The target is FlgN protein from Bacillota.

Target sequence: METKNYLQIMIDSLEKKKKVLQDIVDYNIQQENILQEKEFDGDIFQKNMEEKSACIDILNSLDEGFQSVYDRVRDDIQMYKQNYKNDIQRLQELIREVSSLSATIQAQESRNKVQIERKFRQLREETKTAKRSVSMANKYYQNMSRVSNEPQFMDKKK

Starting minibinder sequence: MSEEISEIELLKEIFKFIQELLEKEDFDNPDIELAIAYLIAQNRVLEFLIKESFKSYKSNKKF

Every structure and binding outcome described here is a computed prediction, not a measurement.

## Trial 1: Position 47

What does Glu47Ser, in the binder's second helix, do to the starting design?

Prediction: The ranking hardly moves, so the starting sequence remains the working design. Glu47 rests against target Ile56, which the shorter serine only grazes. Binder Leu39 and Val45 also lose contacts, apparently at little cost.

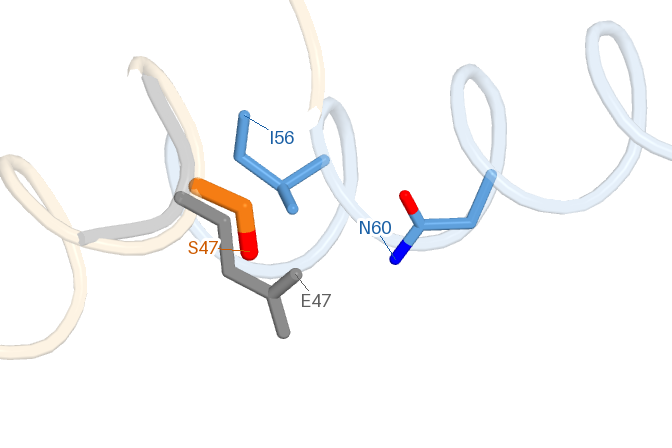
Glu47Ser beside target Ile56 and Asn60, with the old side chain gray, the new one orange and target residues blue. Only one of the repeated predictions is pictured each time, with dashes for its possible hydrogen bonds; a bond that most other predictions lack is treated as absent in the text.

## Trial 2: Position 27

How does Phe27Leu fare in the loop between the binder's helices?

Prediction: It scores level with the working design and is not kept. Phe27 lies against target Gln89, whereas leucine finds no lasting partner, suggesting that the ring adds little at this stage.

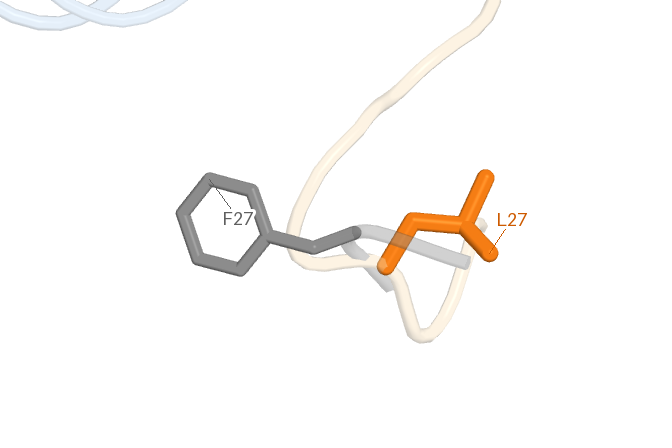
Phe27Leu, with the old binder overlaid on the new pose and no target residue near enough to draw.

## Trial 3: Positions 38 and 63

What happens when Tyr38Arg in the second helix accompanies Phe63Ala at the binder's tail?

Prediction: The pair is predicted to be harmless, but is not adopted. Arginine gives up tyrosine's packing against target Ile95 and Ser99 and its hydrogen bond to Ser99. Alanine loses phenylalanine's contacts with target Phe120, Leu123 and Arg124. Binder Gln42 picks up a hydrogen bond to Ser99, which may partly compensate.

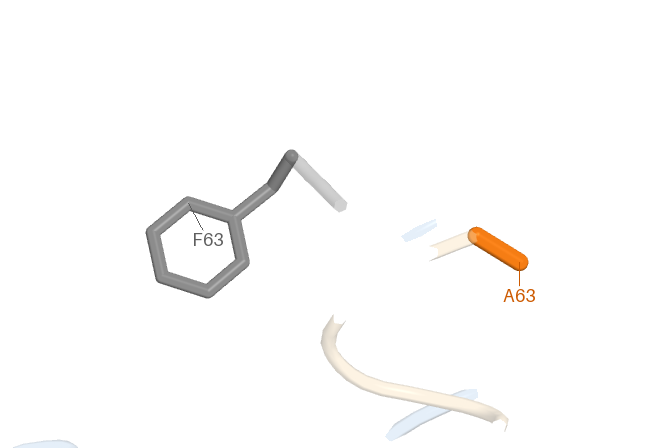
Phe63Ala, with the old binder overlaid on the new pose and no target residue within drawing range.

## Trial 4: Position 32

Does Ile32Tyr, early in the second helix, change the ranking?

Prediction: It ranks about the same, and Ile32 stays. Isoleucine nestles among target Tyr70, Ile88 and Leu91, while the larger tyrosine only brushes Tyr70, Ile77, Gln78 and Gln92. The contacts do not explain why losing this packing costs so little.

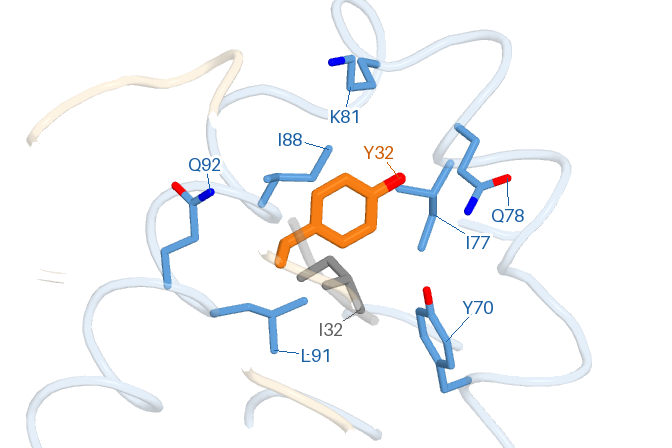
Ile32Tyr among target Tyr70, Ile77, Gln78, Lys81, Ile88, Leu91 and Gln92.

## Trial 5: Position 36

What follows from Ile36Val in the second helix?

Prediction: The modelled interaction is essentially unchanged, and the swap is set aside. Both residues meet target Phe66 and Tyr70. Valine is one carbon smaller but still branched and hydrophobic, which seems sufficient for this aromatic patch.

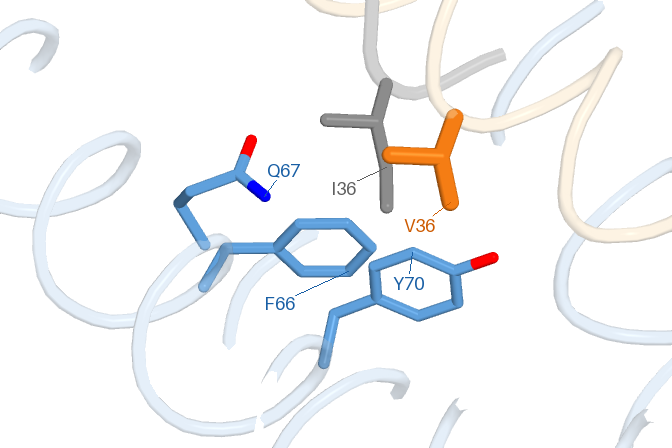
Ile36Val next to target Phe66, Gln67 and Tyr70.

## Trial 6: Position 54

How does Phe54Tyr, late in the second helix, compare with the working design?

Prediction: The two rank about equally, so Phe54 remains. Either ring leans on target Met49, and the added hydroxyl gains no hydrogen bond to the target.

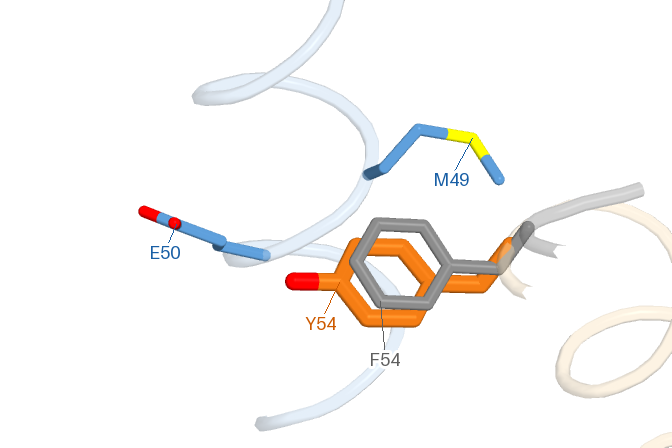
Phe54Tyr beside target Met49 and Glu50.

## Trial 7: Position 43

What is the effect of Asn43Tyr, midway along the second helix?

Prediction: It ranks lower and is dropped. Asn43 hydrogen-bonds to target Lys17, Asp63 and the backbone of Leu59. With tyrosine, the binder cannot be placed reliably, so the new contacts are unknown. A bulky ring may fit poorly where a small amide both donates and accepts hydrogen bonds.

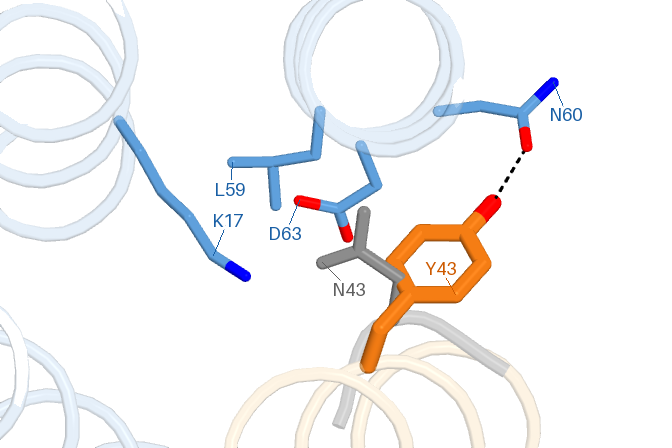
Asn43Tyr with target Lys17, Leu59, Asn60 and Asp63.

## Trial 8: Position 25

Where does Glu25Leu, in the loop between the helices, rank?

Prediction: It ranks higher and becomes the working design. Glutamate has no persistent target contact, but leucine settles against target Gln92 while its backbone hydrogen-bonds to Arg96. Hydrogen bonds also appear from binder Lys12 to target Ser110 and from the binder's Phe27 backbone to target Gln89. A compact nonpolar side chain may help seat the loop.

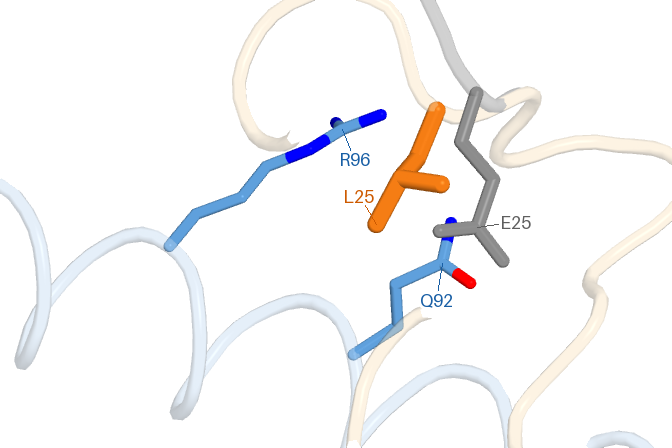
Glu25Leu near target Gln92 and Arg96.

## Trial 9: Positions 33 and 46

What do Glu33Phe and Leu46His do together in the second helix?

Prediction: The pair scores far below the working design and is discarded. Glu33 forms a salt bridge with target Arg74, and Leu46 sits against target Ser102, Ile105 and Gln106. The new arrangement is too uncertain to read. Removing the charge pair or putting a polar ring at a packing site could each hurt, but this trial cannot separate them.

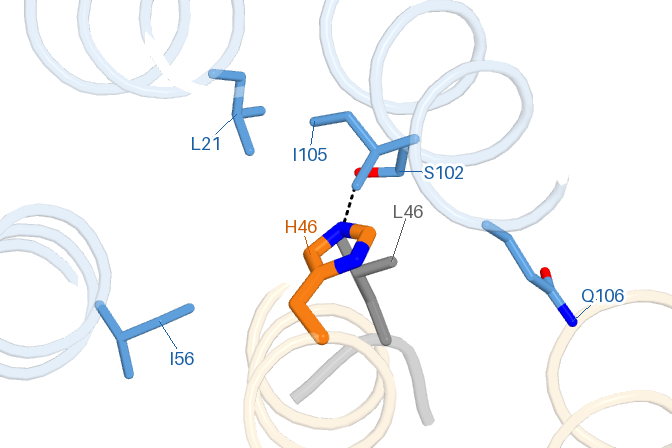
Leu46His among target Leu21, Ile56, Ser102, Ile105 and Gln106.

## Trial 10: Position 28

How does the design respond to Asp28Gly in the connecting loop?

Prediction: The modelled interaction gets much weaker, so Asp28 stays. Its backbone hydrogen bond to target Lys85 disappears with glycine, as do the bonds from binder Phe27 to target Gln89 and binder Lys12 to target Ser110. Some new packing along the second helix does not make up the difference. Glycine's flexibility may unsettle the loop.

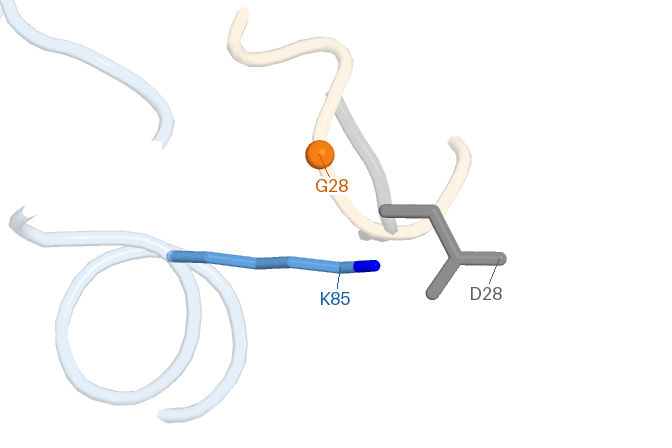
Asp28Gly near target Lys85, with the old binder overlaid on the new pose.

## Trial 11: Position 57

What comes of Tyr57Met, toward the end of the second helix?

Prediction: The swap is predicted to be helpful and is carried forward. Tyrosine touches target Phe45, Met49 and Phe120 and hydrogen-bonds to Gln46. Methionine keeps Phe45 and Met49 and trades the others for Ile116. Its flexible, nonpolar chain may fit this hydrophobic patch well enough to outweigh the lost bond.

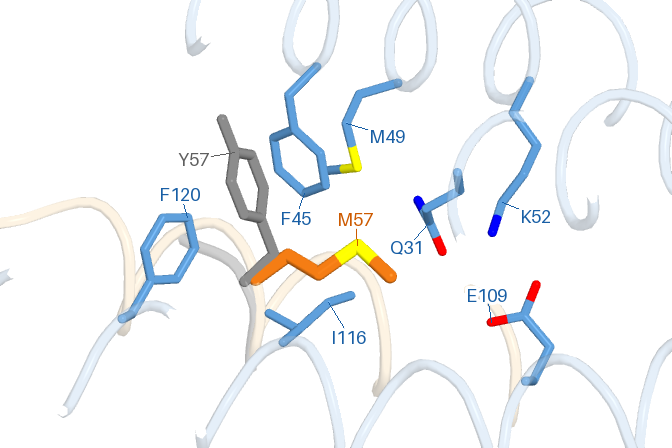
Tyr57Met among target residues including Phe45, Met49, Ile116 and Phe120.

## Trial 12: Position 53

How does Ser53Asn in the second helix score?

Prediction: It scores below the working design and is not kept. Serine hydrogen-bonds to target Glu109. Asparagine does too, adding a bond to that residue's backbone and contact with target Lys113. These gains do not explain the decline: more contacts need not mean a better design.

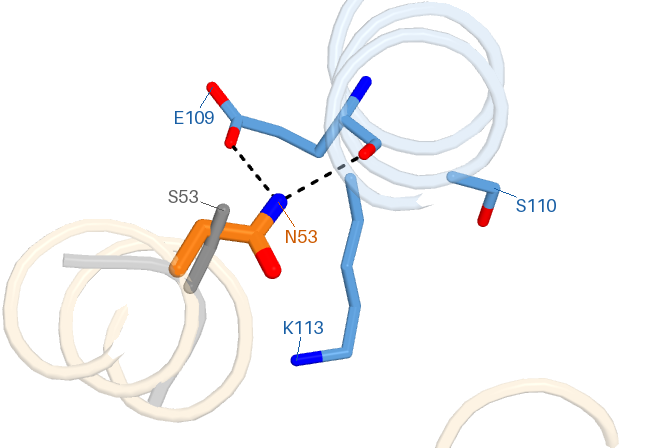
Ser53Asn beside target Glu109, Ser110 and Lys113.

## Trial 13: Position 25

What does Leu25Tyr do in the connecting loop?

Prediction: It ranks far lower, and Leu25 is retained. Leucine presses against target Gln92, while tyrosine only skims Gln92 and Arg96. Binder Ile32 also loses target Ile88 and Leu91. Since leucine outranks both glutamate and tyrosine, this site seems to prefer a nonpolar side chain of moderate size.

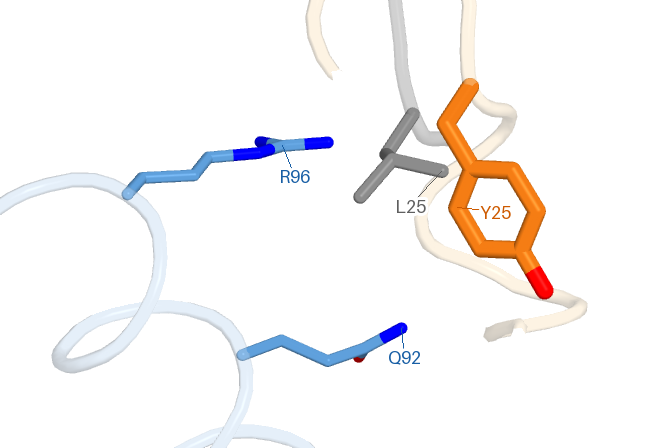
Leu25Tyr near target Gln92 and Arg96.

## Trial 14: Position 31

What happens with Asp31Pro, just before the second helix?

Prediction: The swap is predicted to be very harmful and is rejected. The Asp31 backbone hydrogen-bonds to target Gln92, and the proline variant yields no dependable placement. Proline lacks a backbone amide hydrogen and restricts the chain's shape, and either property could disrupt this contact.

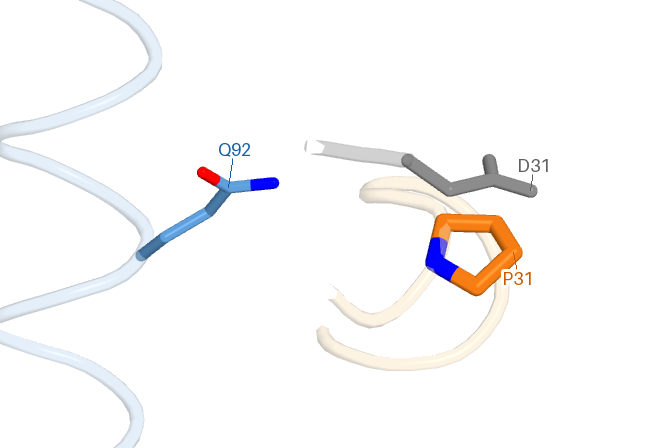
Asp31Pro beside target Gln92.

## Trial 15: Positions 39 and 45

How do Leu39Asp and Val45Ile, both in the second helix, fare together?

Prediction: The modelled interaction gets stronger, and both swaps enter the working design. Asp39 keeps leucine's contact with target Ile95 and adds a salt bridge to Lys17, although it lies near the target's similarly charged Asp63. Neither residue at position 45 steadily contacts the target. Elsewhere, binder Lys12 gains packing against target Gln106, and binder Leu22 against Ile95. The salt bridge is a plausible contributor, but neither swap is tested alone.

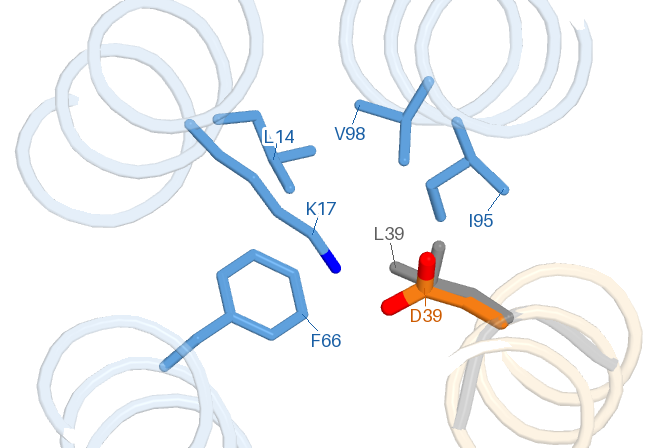
Leu39Asp among target Leu14, Lys17, Phe66, Ile95 and Val98.

## Trial 16: Position 50

Where does Ile50Tyr in the second helix leave the design?

Prediction: It ranks lower, so Ile50 stays. Tyrosine preserves isoleucine's contacts with target Ile56 and Glu109 and also reaches Lys52. However, binder Phe54, a helical turn away, loses target Lys52, Ser53 and Ile56. The larger ring may crowd out its neighbour.

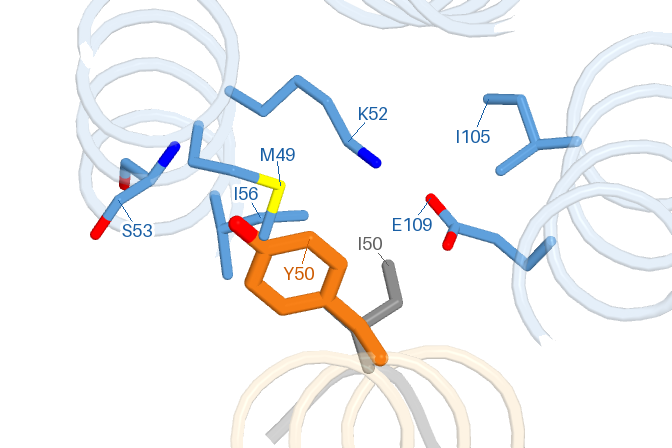
Ile50Tyr with target Met49, Lys52, Ser53, Ile56, Ile105 and Glu109.

## Trial 17: Positions 19 and 27

What results from pairing Gln19Lys in the first helix with Phe27Trp in the loop?

Prediction: The pair scores far below the working design, and neither swap is kept. Gln19 lightly touches target Ser99, Ser100 and Ala103, while lysine holds no regular contact. Tryptophan exchanges Phe27's packing and backbone bond with target Gln89 for packing against Gln92 and Arg96. Binder Lys12 also loses target Gln106 and Ser110. A shifted loop or first helix could be responsible, and either swap could be the cause.

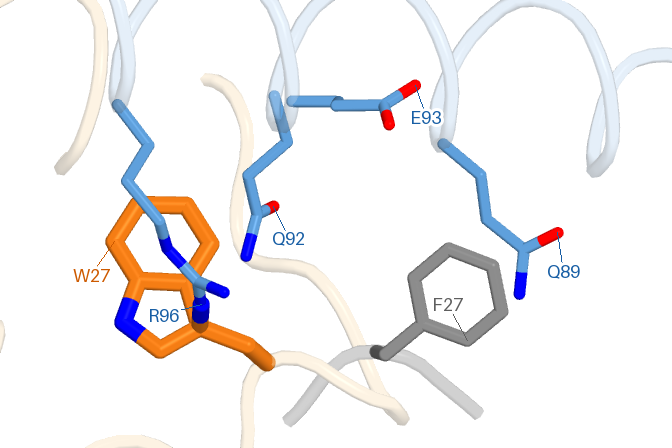
Phe27Trp beside target Gln89, Gln92, Glu93 and Arg96.

## Trial 18: Position 30

What is the effect of Pro30Ile in the connecting loop?

Prediction: The modelled interaction gets weaker, and Pro30 remains. Proline tucks against target Ile88 and Gln89, whereas isoleucine scarcely reaches Gln92. The backbone bonds from binder Phe27 and Asp28 to target Gln89 and Lys85 vanish, despite new packing elsewhere. Proline's rigidity may hold the loop in a shape that supports those bonds.

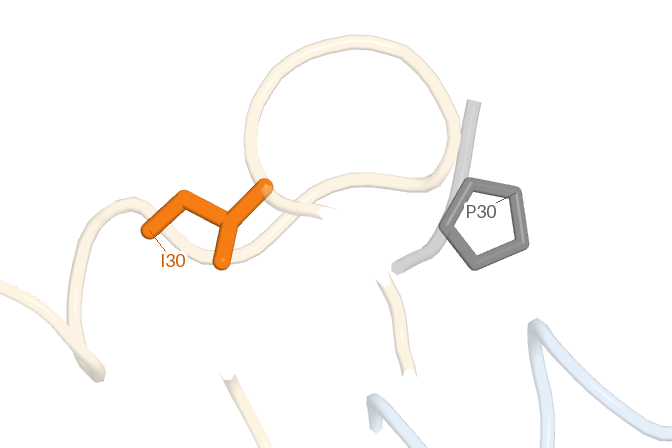
Pro30Ile, with the old binder overlaid on the new pose and no target residue close enough to show.

## The final design

The best design comes from trial 15. It carries Glu25Leu, Leu39Asp, Val45Ile and Tyr57Met, ranks far higher than the start, and has a confidently predicted interface.

Final sequence: MSEEISEIELLKEIFKFIQELLEKLDFDNPDIELAIAYDIAQNRILEFLIKESFKSMKSNKKF

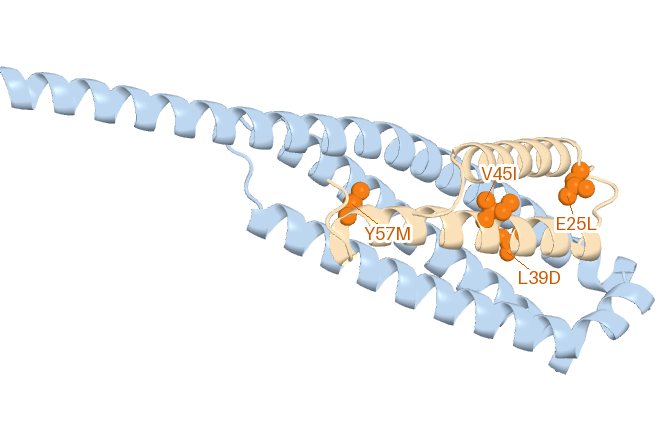
The whole final complex, with the target pale blue, the binder pale orange and side chains that differ from the start as orange spheres.

## What this target wants

The predictions favor a well-seated binder loop whose backbone hydrogen-bonds to target Lys85, Gln89 and Gln92. That means a medium-sized nonpolar residue at binder position 25, proline at 30, and keeping Asp28 and Asp31.

Along the second helix, they favor hydrophobic side chains at 36 against target Phe66 and Tyr70, at 50 and 54 around target Ile56, and a flexible one at 57 against target Met49 and Ile116. Binder Leu46 adds packing against target Ile105. Small polar residues suit position 43, where asparagine bridges target Lys17 and Asp63, and position 53, where serine meets target Glu109. Acidic residues at 33 and 39 pair with target Arg74 and Lys17, though their individual value, like that of Leu46, is untested.

The predictions disfavor tyrosine at binder positions 25, 43 and 50, glycine at 28, isoleucine at 30, proline at 31 and asparagine at 53, as well as Glu33Phe with Leu46His and Gln19Lys with Phe27Trp.